Target, the multifunctional methyltransferase subunit TRM112-like protein: MKLLTHNFLSSRFLKNVTNGYPLILRANQIANKEVEFNENFVLNMMPKLDYASLYNAAYSIGEAGNMPASLPDDWETNSSLLMELHRVMLCVEIVDGELECPDTGRKFPIKDGIPNLLVNENEV

Starting antibody Fv: VH: EVQLVQSGAEVKKPGESLKISCKGSGYTFTYDLIGWVRQMPGKGLEWMGIINPGSSVTRYSPSFQGQVTISADKSISTAYLQWSSLKASDTAMYYCARDNYPILAADFWGQGTLVTVSS VL: DIQMTQSPSSLSASVGDRVTITCRASQSISNHLNWYQQKPGKAPKLLIYAADNLQSGVPSRFSGSGSGTDFTLTISSLQPEDFATYYCQQMYMQPFTFGQGTKVEVK

Computed backbone of the complex, before any changes:
Amino acid sequence: MKLLTHNFLSSRFLKNVTNGYPLILRANQIANKEVEFNENFVLNMMPKLDYASLYNAAYSIGEAGNMPASLPDDWETNSSLLMELHRVMLCVEIVDGELECPDTGRKFPIKDGIPNLLVNENEV
Amino acid sequence: EVQLVQSGAEVKKPGESLKISCKGSGYTFTYDLIGWVRQMPGKGLEWMGIINPGSSVTRYSPSFQGQVTISADKSISTAYLQWSSLKASDTAMYYCARDNYPILAADFWGQGTLVTVSS
Amino acid sequence: DIQMTQSPSSLSASVGDRVTITCRASQSISNHLNWYQQKPGKAPKLLIYAADNLQSGVPSRFSGSGSGTDFTLTISSLQPEDFATYYCQQMYMQPFTFGQGTKVEVK
């Protein structure tokens, strides 16, 4: 699972969940994948994601690197930051780990890079 | 009930190796990061680096990159700080600390390990 | 690296005094600042996180304020157990640097 994917995941589909976002992320195995840097992709993606959630997820698994905890005003012209955001969004892969609903504590496994959000009918 | 218990004080000579430990209990060790902090005699606090004990992913302050090794053994809930060749300037107190998610702060600290390196 | 400068480096105070310690960052760090207390021979203790959030179990006489580059730790009425050294730490960007410390001494 990529950290970009984590940014768009929620457990709001569960019964008795008011927010369900962001999911608490834990990583037991991380791989670094090579992805060709695309500056325009990063520039276009940043307004669509929740930066605080991206940072907290990256930090919580030890992958925040050179990311600032808040997005600086000049981020669009900071080439080293854009490369770091690319690395964190696309190159960091959670191979084995866990997602947890922040409201109820319901846990979902990540196996072979695939998050499993399947649930029973009585949970929705 | 959260505790970080560090290994005892060490007296070493320059050029010797050393591995000090930090054992966590009272929480799930792999859920939070472990940071290491140096305090030289009569000086302030210095952030050395951080490890995710679950994945073994490690990040270092530039001042300590290549100078020390941070590692963990999650099967025994223990983080380590290691030198391959100690210098007299490594004489300091060394703390481990838990970085608590989601507050992003070192909320629990080990008692410290005093390392003395003298010829 | 982000440099953190504390003022004053030391101060003398009496029990009951209002104590104010400042921390200045070399660039904006938003609200990503923690405060720690350290007594001689002891590990640091977290007091305040994210500029103004009081850690559980910390007395309400401690408070934090500030954003951007200028931050303040305030002790509203100094108690005997508050004589210690205080450190700020920025959590905005690695390396997570500390201030040089402020020693609060008995007058």
């Amino acid at each position: 699972m990529k950290l970009l994917t984590h940014n768009f995941l929620s457990s709001r589909f569960l019964k008795n969940v008011t927010n369900g976002y962001p999911l608490i992320l834990r990583a037991n195995q991380i791989a670094n994948k090579e992805v060709e840097f695309n500056e325009n992709f990063v520039l276009n993606m940043m307004p669509k994601l929740d930066y605080a959630s991206l940072y907290n997820a990256a930090y919580s698994i030890g992958e925040a690197g050179n990311m600032p905890a808040s997005l600086p005003d000049d981020w669009e012209t900071n080439s080293s930051l854009l490369m770091e955001l690319h690395r964190v969004m696309l190159c960091v892969e959670i191979v084995d780990g866990e997602l947890e609903c922040p409201d109820t504590g319901r846990k979902f496994p990540i196996k072979d890079g695939i998050p499993n959000l399947l649930v029973n009918e009585n949970e929705v | 009930e959260v505790q970080l218990v560090q290994s005892g004080a060490e007296v070493k000579k320059p050029g010797e190796s050393l591995k000090i430990s930090c054992k966590g209990s009272g929480y799930t060790f792999t859920y939070d990061l472990i940071g290491w902090v140096r305090q030289m005699p009569g000086k302030g606090l210095e952030w050395m680096g951080i490890i995710n004990p679950g994945s073994s992913v490690t990040r270092y302050s530039p001042s300590f990159q290549g100078q020390v090794t941070i590692s963990a053994d999650k099967s025994i809930s223990t983080a380590y700080l290691q030198w391959s060749s100690l210098k007299a300037s490594d004489t300091a107190m060394y703390y481990c600390a838990r970085d608590n998610y989601p507050i992003l702060a070192a909320d629990f600290w080990g008692q410290g390990t005093l390392v003395t390196v003298s010829s | 690296d982000i440099q953190m400068t504390q003022s004053p480096s030391s101060l003398s105070a009496s029990v009951g005094d209002r104590v104010t310690i400042t921390c200045r960052a070399s660039q904006s760090i938003s609200n990503h600042l923690n405060w720690y207390q350290q007594k001689p021979g002891k590990a640091p203790k977290l007091l305040i996180y994210a500029a103004d959030n009081l850690q559980s179990g910390v007395p309400s006489r401690f408070s934090g304020s500030g954003s951007g580059t200028d931050f303040t730790l305030t002790i509203s009425s100094l108690q005997p157990e508050d004589f210690a050294t205080y450190y700020c730490q920025q959590m905005y960007m690695q390396p997570f640097t500390f201030g040089q410390g402020t020693k609060v001494e008995v007058k």

The site centres on a target helix carrying Asn56, Tyr59, Ser60 and Ile61, and the following loop, from Gly62 to Pro72. Strand residues, including Arg26, Ala27, Asn28 and Ile30, form one flank. Antibody residues carry H: or L: for the heavy or light chain and are numbered sequentially along each, while target residues have no prefix. All structures and binding outcomes here are computed rather than measured.

## Round 1: H:L104V and L:Q94T

In the starting design, H:Leu104 rests against Tyr59, and L:Gln94 grazes Gly65. With valine and threonine in their places, predicted binding is weaker.

The valine still meets Tyr59, and the threonine hydrogen-bonds to the Gly65 backbone. H:Arg59 trades its salt bridge with Glu63 for contacts with Gly65 and Asn66. That trade, or a shorter side chain against Tyr59, may be the cost. The starting sequence remains the working design.

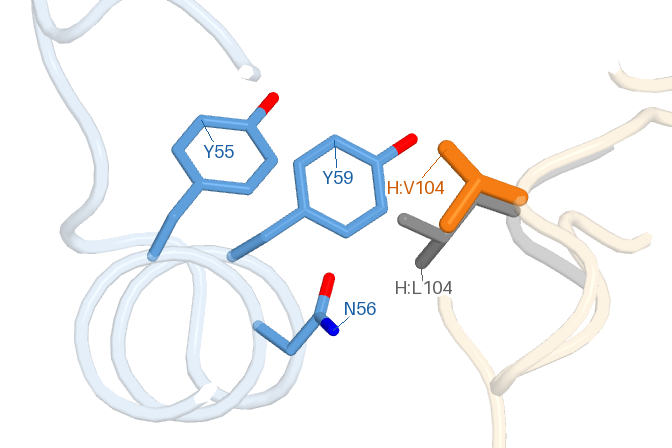
H:L104V beside Tyr55, Asn56 and Tyr59, with the old side chain gray, the new one orange and target residues blue. The close-ups each come from a single predicted structure, whose polar contacts are dashed; the discussion ignores those that don't recur across predictions.

## Round 2: H:V57S and L:S30D

H:Val57, which lies against Ile30 and Glu63, becomes serine, and L:Ser30, just within reach of Ser70, becomes aspartate. By the model, this design is more likely to bind.

H:Ser57 sits against Gly62 and hydrogen-bonds to Glu63, while L:Asp30 bonds to Ser70. H:Asn52 moves its hydrogen bond from the backbone of Ile61 to that of Ser60. Giving two polar target residues polar partners plausibly outweighs the loss of the H:Arg59 salt bridge. Both substitutions enter the working design.

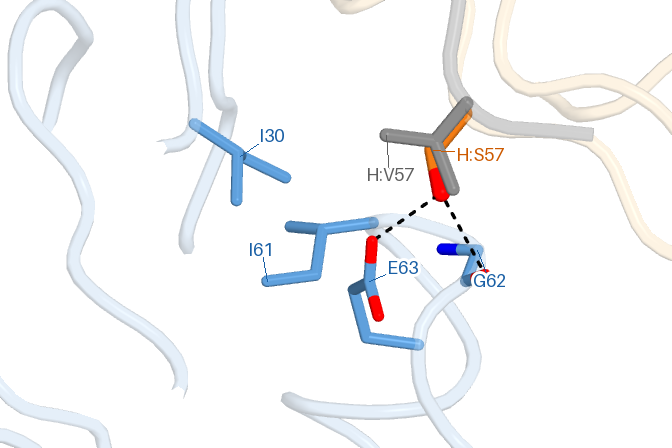
H:V57S with Ile30, Ile61, Gly62 and Glu63.

## Round 3: H:S57D and L:F96P

Aspartate replaces H:Ser57, the partner of Glu63, and proline replaces L:Phe96, which leans on Tyr59. Predicted binding is much weaker, and neither is kept.

H:Asp57 touches Ile30 but brings a negative charge close to Glu63, and the proline has no lasting contact with the target. Charge repulsion and the loss of a ring beside Tyr59 could both contribute.

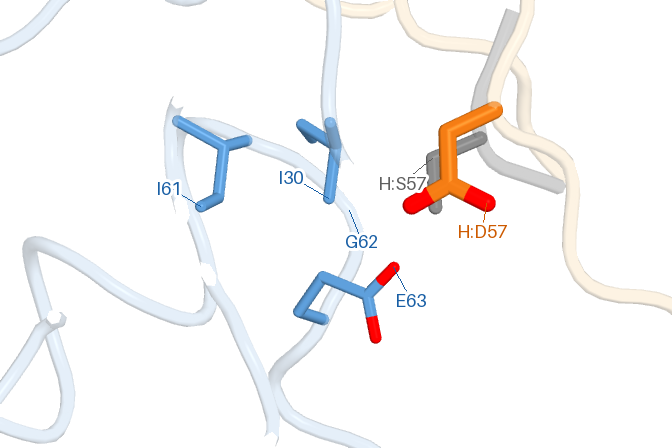
H:S57D with Ile30, Ile61, Gly62 and Glu63.

## Round 4: H:D99I and H:Y101I

H:Asp99 hydrogen-bonds to Tyr59, and H:Tyr101 covers Asn56 and Ser60. Turning both into isoleucine makes the design far less likely to bind, by the model.

Both isoleucines touch Tyr59, and H:Ile101 also reaches Ser60, but it leaves Asn56. Branched aliphatic side chains may fit this partly polar helix face poorly, even though they make contact. The pair is dropped.

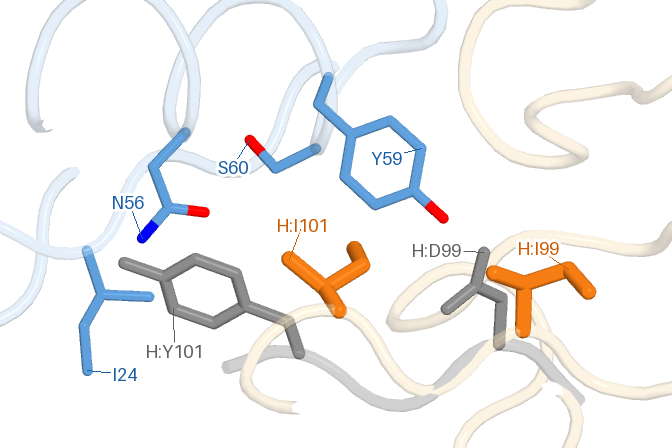
H:D99I and H:Y101I near Asn56, Tyr59 and Ser60.

## Round 5: H:N52D and H:G54Y

H:Asn52, which bonds to the Ser60 backbone and touches Ile61, becomes aspartate. H:Gly54, skimming Ala27 and Asn28, becomes tyrosine. The result is much weaker predicted binding, so the working design stands.

Aspartate lacks asparagine's side-chain hydrogen-bond donor, and the Ser60 bond disappears. The tyrosine spreads over Arg26, Ala27 and Asn28, while neighbouring H:Ser55 loses its hold on Ala27 and Ile30. The added bulk may be displacing the loop.

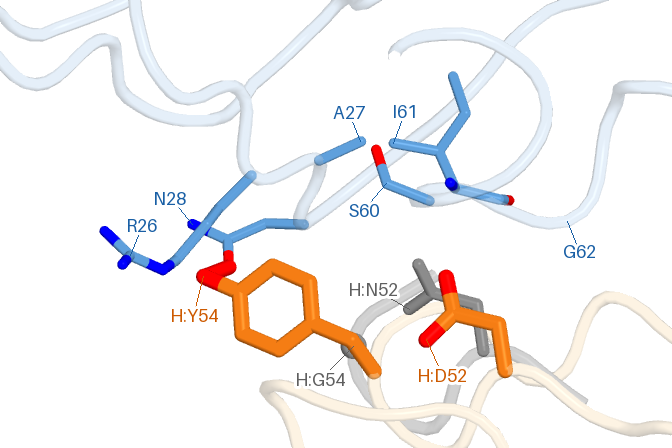
H:N52D and H:G54Y with Arg26 to Asn28 and Ser60 to Gly62.

## Round 6: H:I50S and H:S55R

Serine replaces H:Ile50, which only brushes Tyr59. Arginine replaces H:Ser55, which touches Ile30 and pairs backbone to backbone with Ala27. Predicted binding weakens, and both are set aside.

H:Ser50 has no stable target contact. The arginine bonds to the Ile61 backbone and forms a salt bridge with Glu63, but the Ala27 pairing goes, and H:Ser57 lets go of Gly62 and Glu63. The salt bridge may not repay the contacts it displaces.

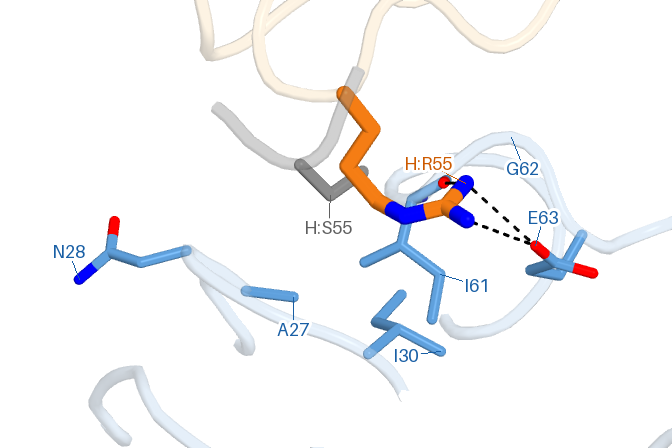
H:S55R among Ala27, Ile30, Ile61 and Glu63.

## Round 7: H:L104F and L:Q94L

H:Leu104, against Tyr59, grows to phenylalanine, and L:Gln94, lightly touching Tyr59, Ala64 and Gly65, becomes leucine. The model finds this design less likely to bind.

The ring reaches Asn56 as well as Tyr59, and the leucine settles on Gly65. H:Arg59 regains its Glu63 salt bridge but also approaches the positively charged Arg87. These contacts do not clearly explain the decline. Neither substitution carries forward.

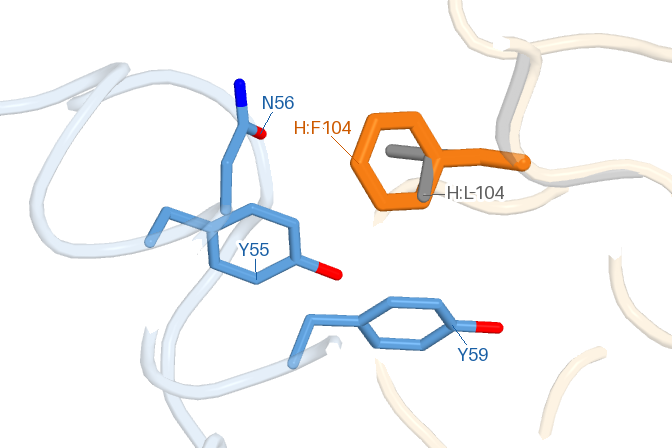
H:L104F beside Tyr55, Asn56 and Tyr59.

## Round 8: H:Y31F and L:M91L

H:Tyr31 lies on Arg26 and hydrogen-bonds to Lys107, while L:Met91 has glancing contact with Tyr55, Tyr59 and Ala69. Changing them to phenylalanine and leucine gives weaker predicted binding, so both revert.

Without the hydroxyl, H:Phe31 keeps Arg26 but loses Lys107. L:Leu91 no longer reaches Tyr59. Either loss might matter, and this round cannot separate them.

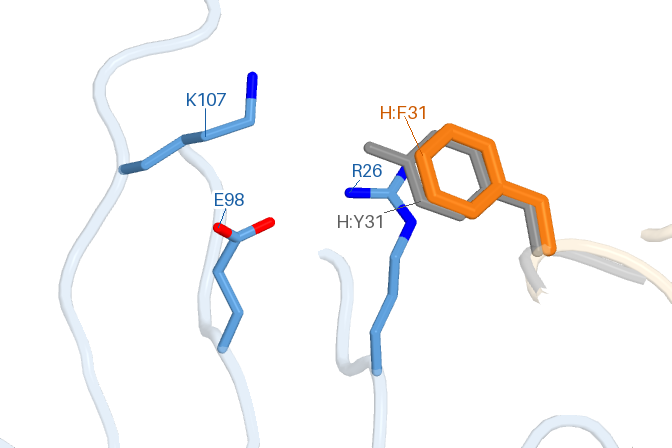
H:Y31F with Arg26, Glu98 and Lys107.

## Round 9: H:S55Q and L:Y92K

H:Ser55, on Ala27 and Ile30, becomes glutamine. Lysine replaces L:Tyr92, which lies over Pro68 and Ser70 and bonds to the backbones of Ala69 and Ser70. Predicted binding is far weaker.

The lysine keeps most of those contacts but not the Ser70 hydrogen bond. The glutamine bonds to the Asn28 backbone in place of Ala27, and H:Asn52 and H:Ser57 lose their bonds to Ser60 and Glu63. As in round 6, a long side chain at H:55 seems to unsettle its neighbours. The pair is discarded.

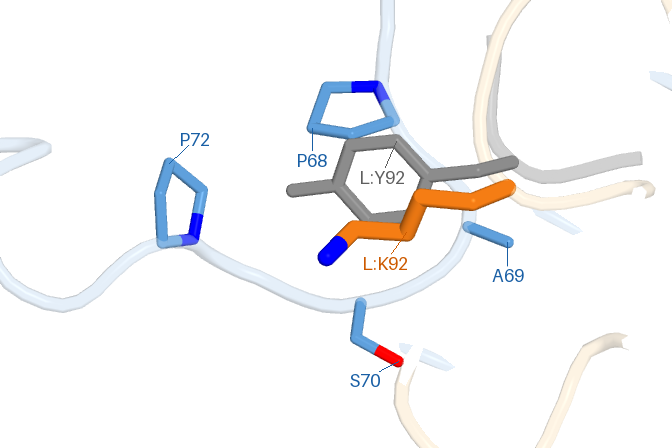
L:Y92K with Pro68, Ala69, Ser70 and Pro72.

## Round 10: H:N52Q and L:H32F

H:Asn52, the partner of Ser60 and Ile61, lengthens to glutamine. L:His32, which touches Ala69 and bonds to Ser70, becomes phenylalanine. Predicted binding is stronger.

H:Gln52 keeps the Ser60 backbone bond and extends over Gly62 as well as Ile61, while H:Leu33 gains contact with Ser60. L:Phe32 gives up the Ser70 bond but stays on Ala69. A longer amide may fit the helix end better, and a nonpolar ring may suit alanine's methyl group. The two join the working design together.

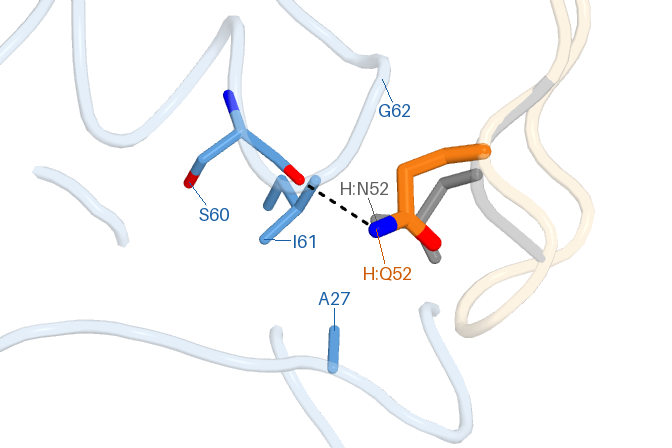
H:N52Q with Ala27, Ser60, Ile61 and Gly62.

## Round 11: H:G54T and L:Y92V

Threonine replaces H:Gly54, at the edge of Ala27 and Asn28, and valine replaces L:Tyr92 along Pro68 to Ser70. Binding becomes much less likely, by the model, and neither stays.

The valine holds on to Ala69 but misses Pro68 and Ser70. The threonine touches Asn28, while H:Ser55 loses its Ala27 backbone bond, as it does in round 5. Too little reach at L:92 and too much bulk at H:54 are both plausible causes.

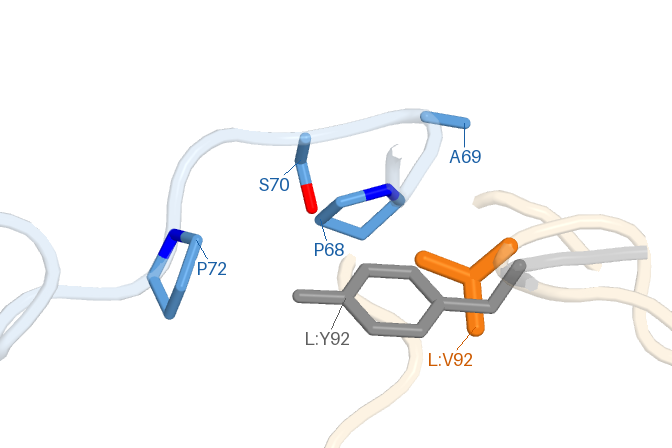
L:Y92V with Pro68, Ala69, Ser70 and Pro72.

## Round 12: H:G54A and H:S55N

H:Gly54, beside Ala27 and Asn28, becomes alanine. H:Ser55, now bonded to the backbones of Ala27 and Ile61 and touching Ile30, becomes asparagine. Predicted binding is about the same.

The alanine makes only faint contact, and the asparagine bonds to both backbones while touching Asn28 and Ile30. The loop appears to tolerate modest growth that preserves a link to Ala27. With no clear gain, the working design is unchanged.

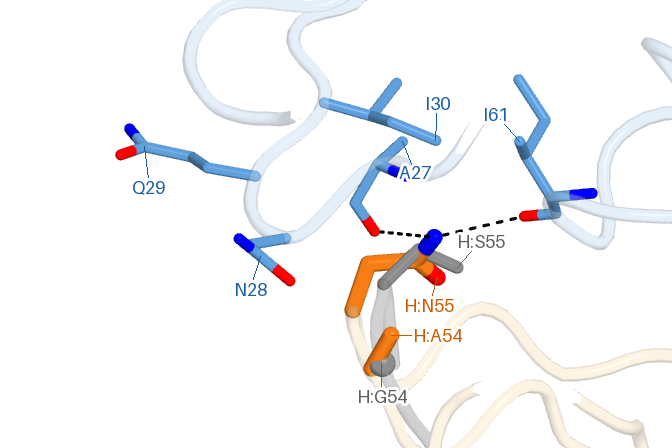
H:G54A and H:S55N near Ala27, Asn28, Ile30 and Ile61.

## Round 13: H:Y31E and H:I50H

H:Tyr31, which in the current working design contacts only Arg26, becomes glutamate. H:Ile50, at the fringe of Tyr59, becomes histidine. By the model, the design is about as likely to bind as before.

The glutamate forms a salt bridge with Arg26, and the histidine rests on Tyr59. The cost of taking these polar groups out of water may cancel what the contacts add. Neither is adopted.

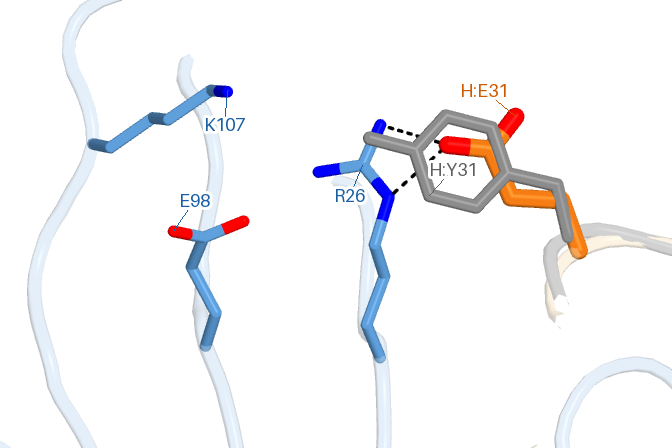
H:Y31E with Arg26, Glu98 and Lys107.

## Round 14: H:D99G and H:Y101F

Glycine replaces H:Asp99, the hydrogen-bond partner of Tyr59, and phenylalanine replaces H:Tyr101, which now spans Asn56, Tyr59 and Ser60. Predicted binding hardly moves, and the working design stays as it is.

The Tyr59 bond is gone, but H:Phe101 still covers Asn56 and Ser60. Both that bond and the H:Tyr101 hydroxyl therefore look dispensable. The decline in round 4 more probably reflects losing the ring at H:101 or crowding H:99.

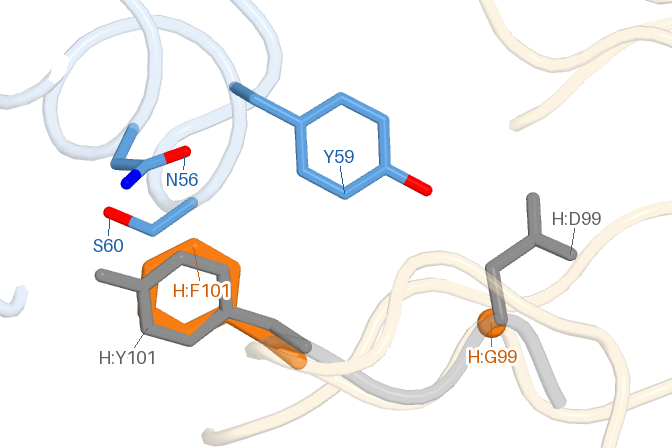
H:D99G and H:Y101F beside Asn56, Tyr59 and Ser60.

## Round 15: H:Y101W and L:Y92R

H:Tyr101, on Asn56, Tyr59 and Ser60, becomes tryptophan, and L:Tyr92, on Pro68 to Ser70, becomes arginine. Much weaker predicted binding follows, and the pair is rejected.

The antibody is now modelled in a different position, with the tryptophan at Glu84 and Arg87 and the arginine at Asn32 and Glu93. The move suggests that one or both substitutions spoil the original fit, and that the new contacts do not make up for it.

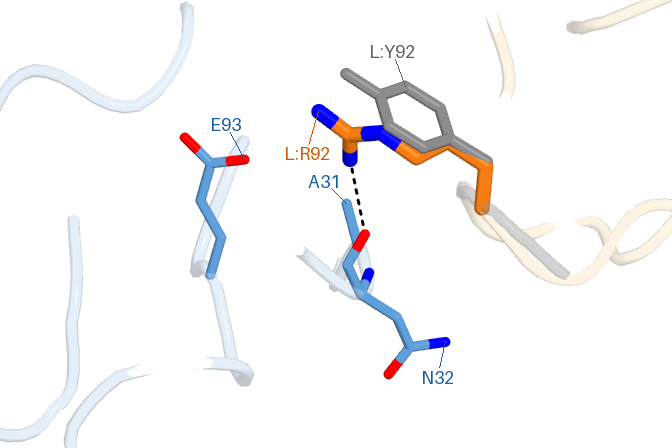
L:Y92R near Ala31, Asn32 and Glu93, with the old binder laid onto the new pose.

## Round 16: H:Y31F and L:M93L

H:Tyr31, on Arg26, changes to phenylalanine, and L:Met93, on Pro68, changes to leucine. Predicted binding stays roughly level, so neither is taken up.

The ring keeps Arg26, and the leucine touches Asn66 along with Pro68. Unlike in round 8, there is no Lys107 bond to lose, which may explain the different outcome, though the accompanying substitution also differs.

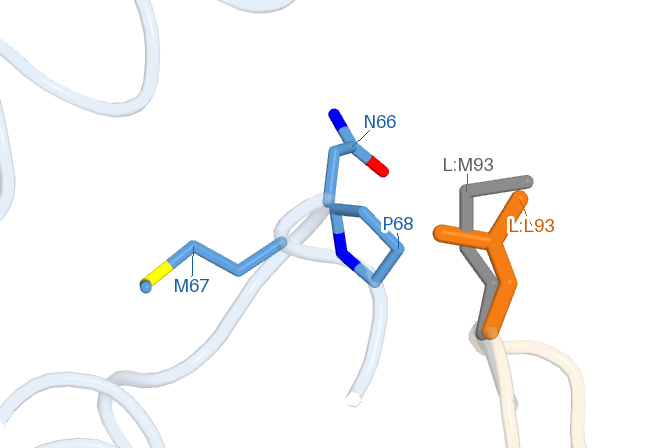
L:M93L with Asn66, Met67 and Pro68.

## The final design

The best design comes from round 10 and carries H:N52Q, H:V57S, L:S30D and L:H32F. Its predicted binding is much stronger than the starting design's, and its interface is modelled with confidence.

Final sequence: VH: EVQLVQSGAEVKKPGESLKISCKGSGYTFTYDLIGWVRQMPGKGLEWMGIIQPGSSSTRYSPSFQGQVTISADKSISTAYLQWSSLKASDTAMYYCARDNYPILAADFWGQGTLVTVSS VL: DIQMTQSPSSLSASVGDRVTITCRASQSIDNFLNWYQQKPGKAPKLLIYAADNLQSGVPSRFSGSGSGTDFTLTISSLQPEDFATYYCQQMYMQPFTFGQGTKVEVK

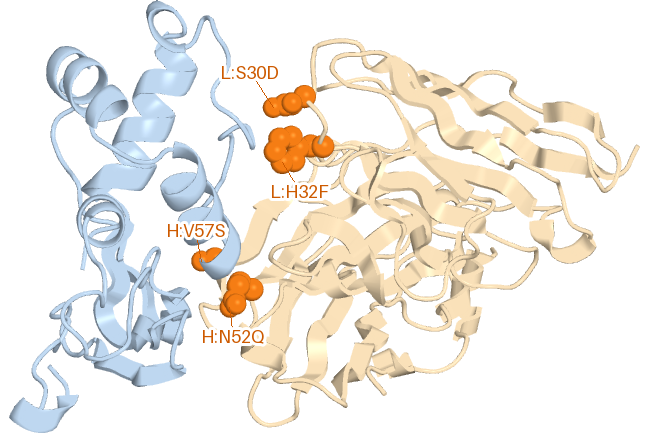
The final complex, with the target pale blue, the binder pale orange and the side chains that differ from the start as orange spheres.

## What this target wants

Because substitutions come in pairs, preferences at single positions are inferences. Around Tyr59, the predictions favor nonpolar packing from H:Leu33, H:Leu104 and L:Phe96, with tyrosine or phenylalanine at H:101 across Asn56 and Ser60. Designs with isoleucine or tryptophan at H:101, a smaller or larger residue at H:104, or proline at L:96 fare worse.

Where the helix ends beside the strand, they favor uncharged polar side chains: glutamine at H:52 for the Ser60 backbone, serine or asparagine at H:55 for Ala27, and serine at H:57 for Glu63. They argue against aspartate at H:52 or H:57, long side chains at H:55, and going beyond glycine or alanine at H:54.

Along Pro68 to Ser70, they favor L:Tyr92, supported by L:Asp30, L:Phe32 and a nonpolar residue at L:93. Every design that replaces this tyrosine has much weaker predicted binding. H:31 and H:99 allow some variation, but no design with an added salt bridge comes out ahead. The predictions favor close packing and well-placed hydrogen bonds, many of them to the target's backbone.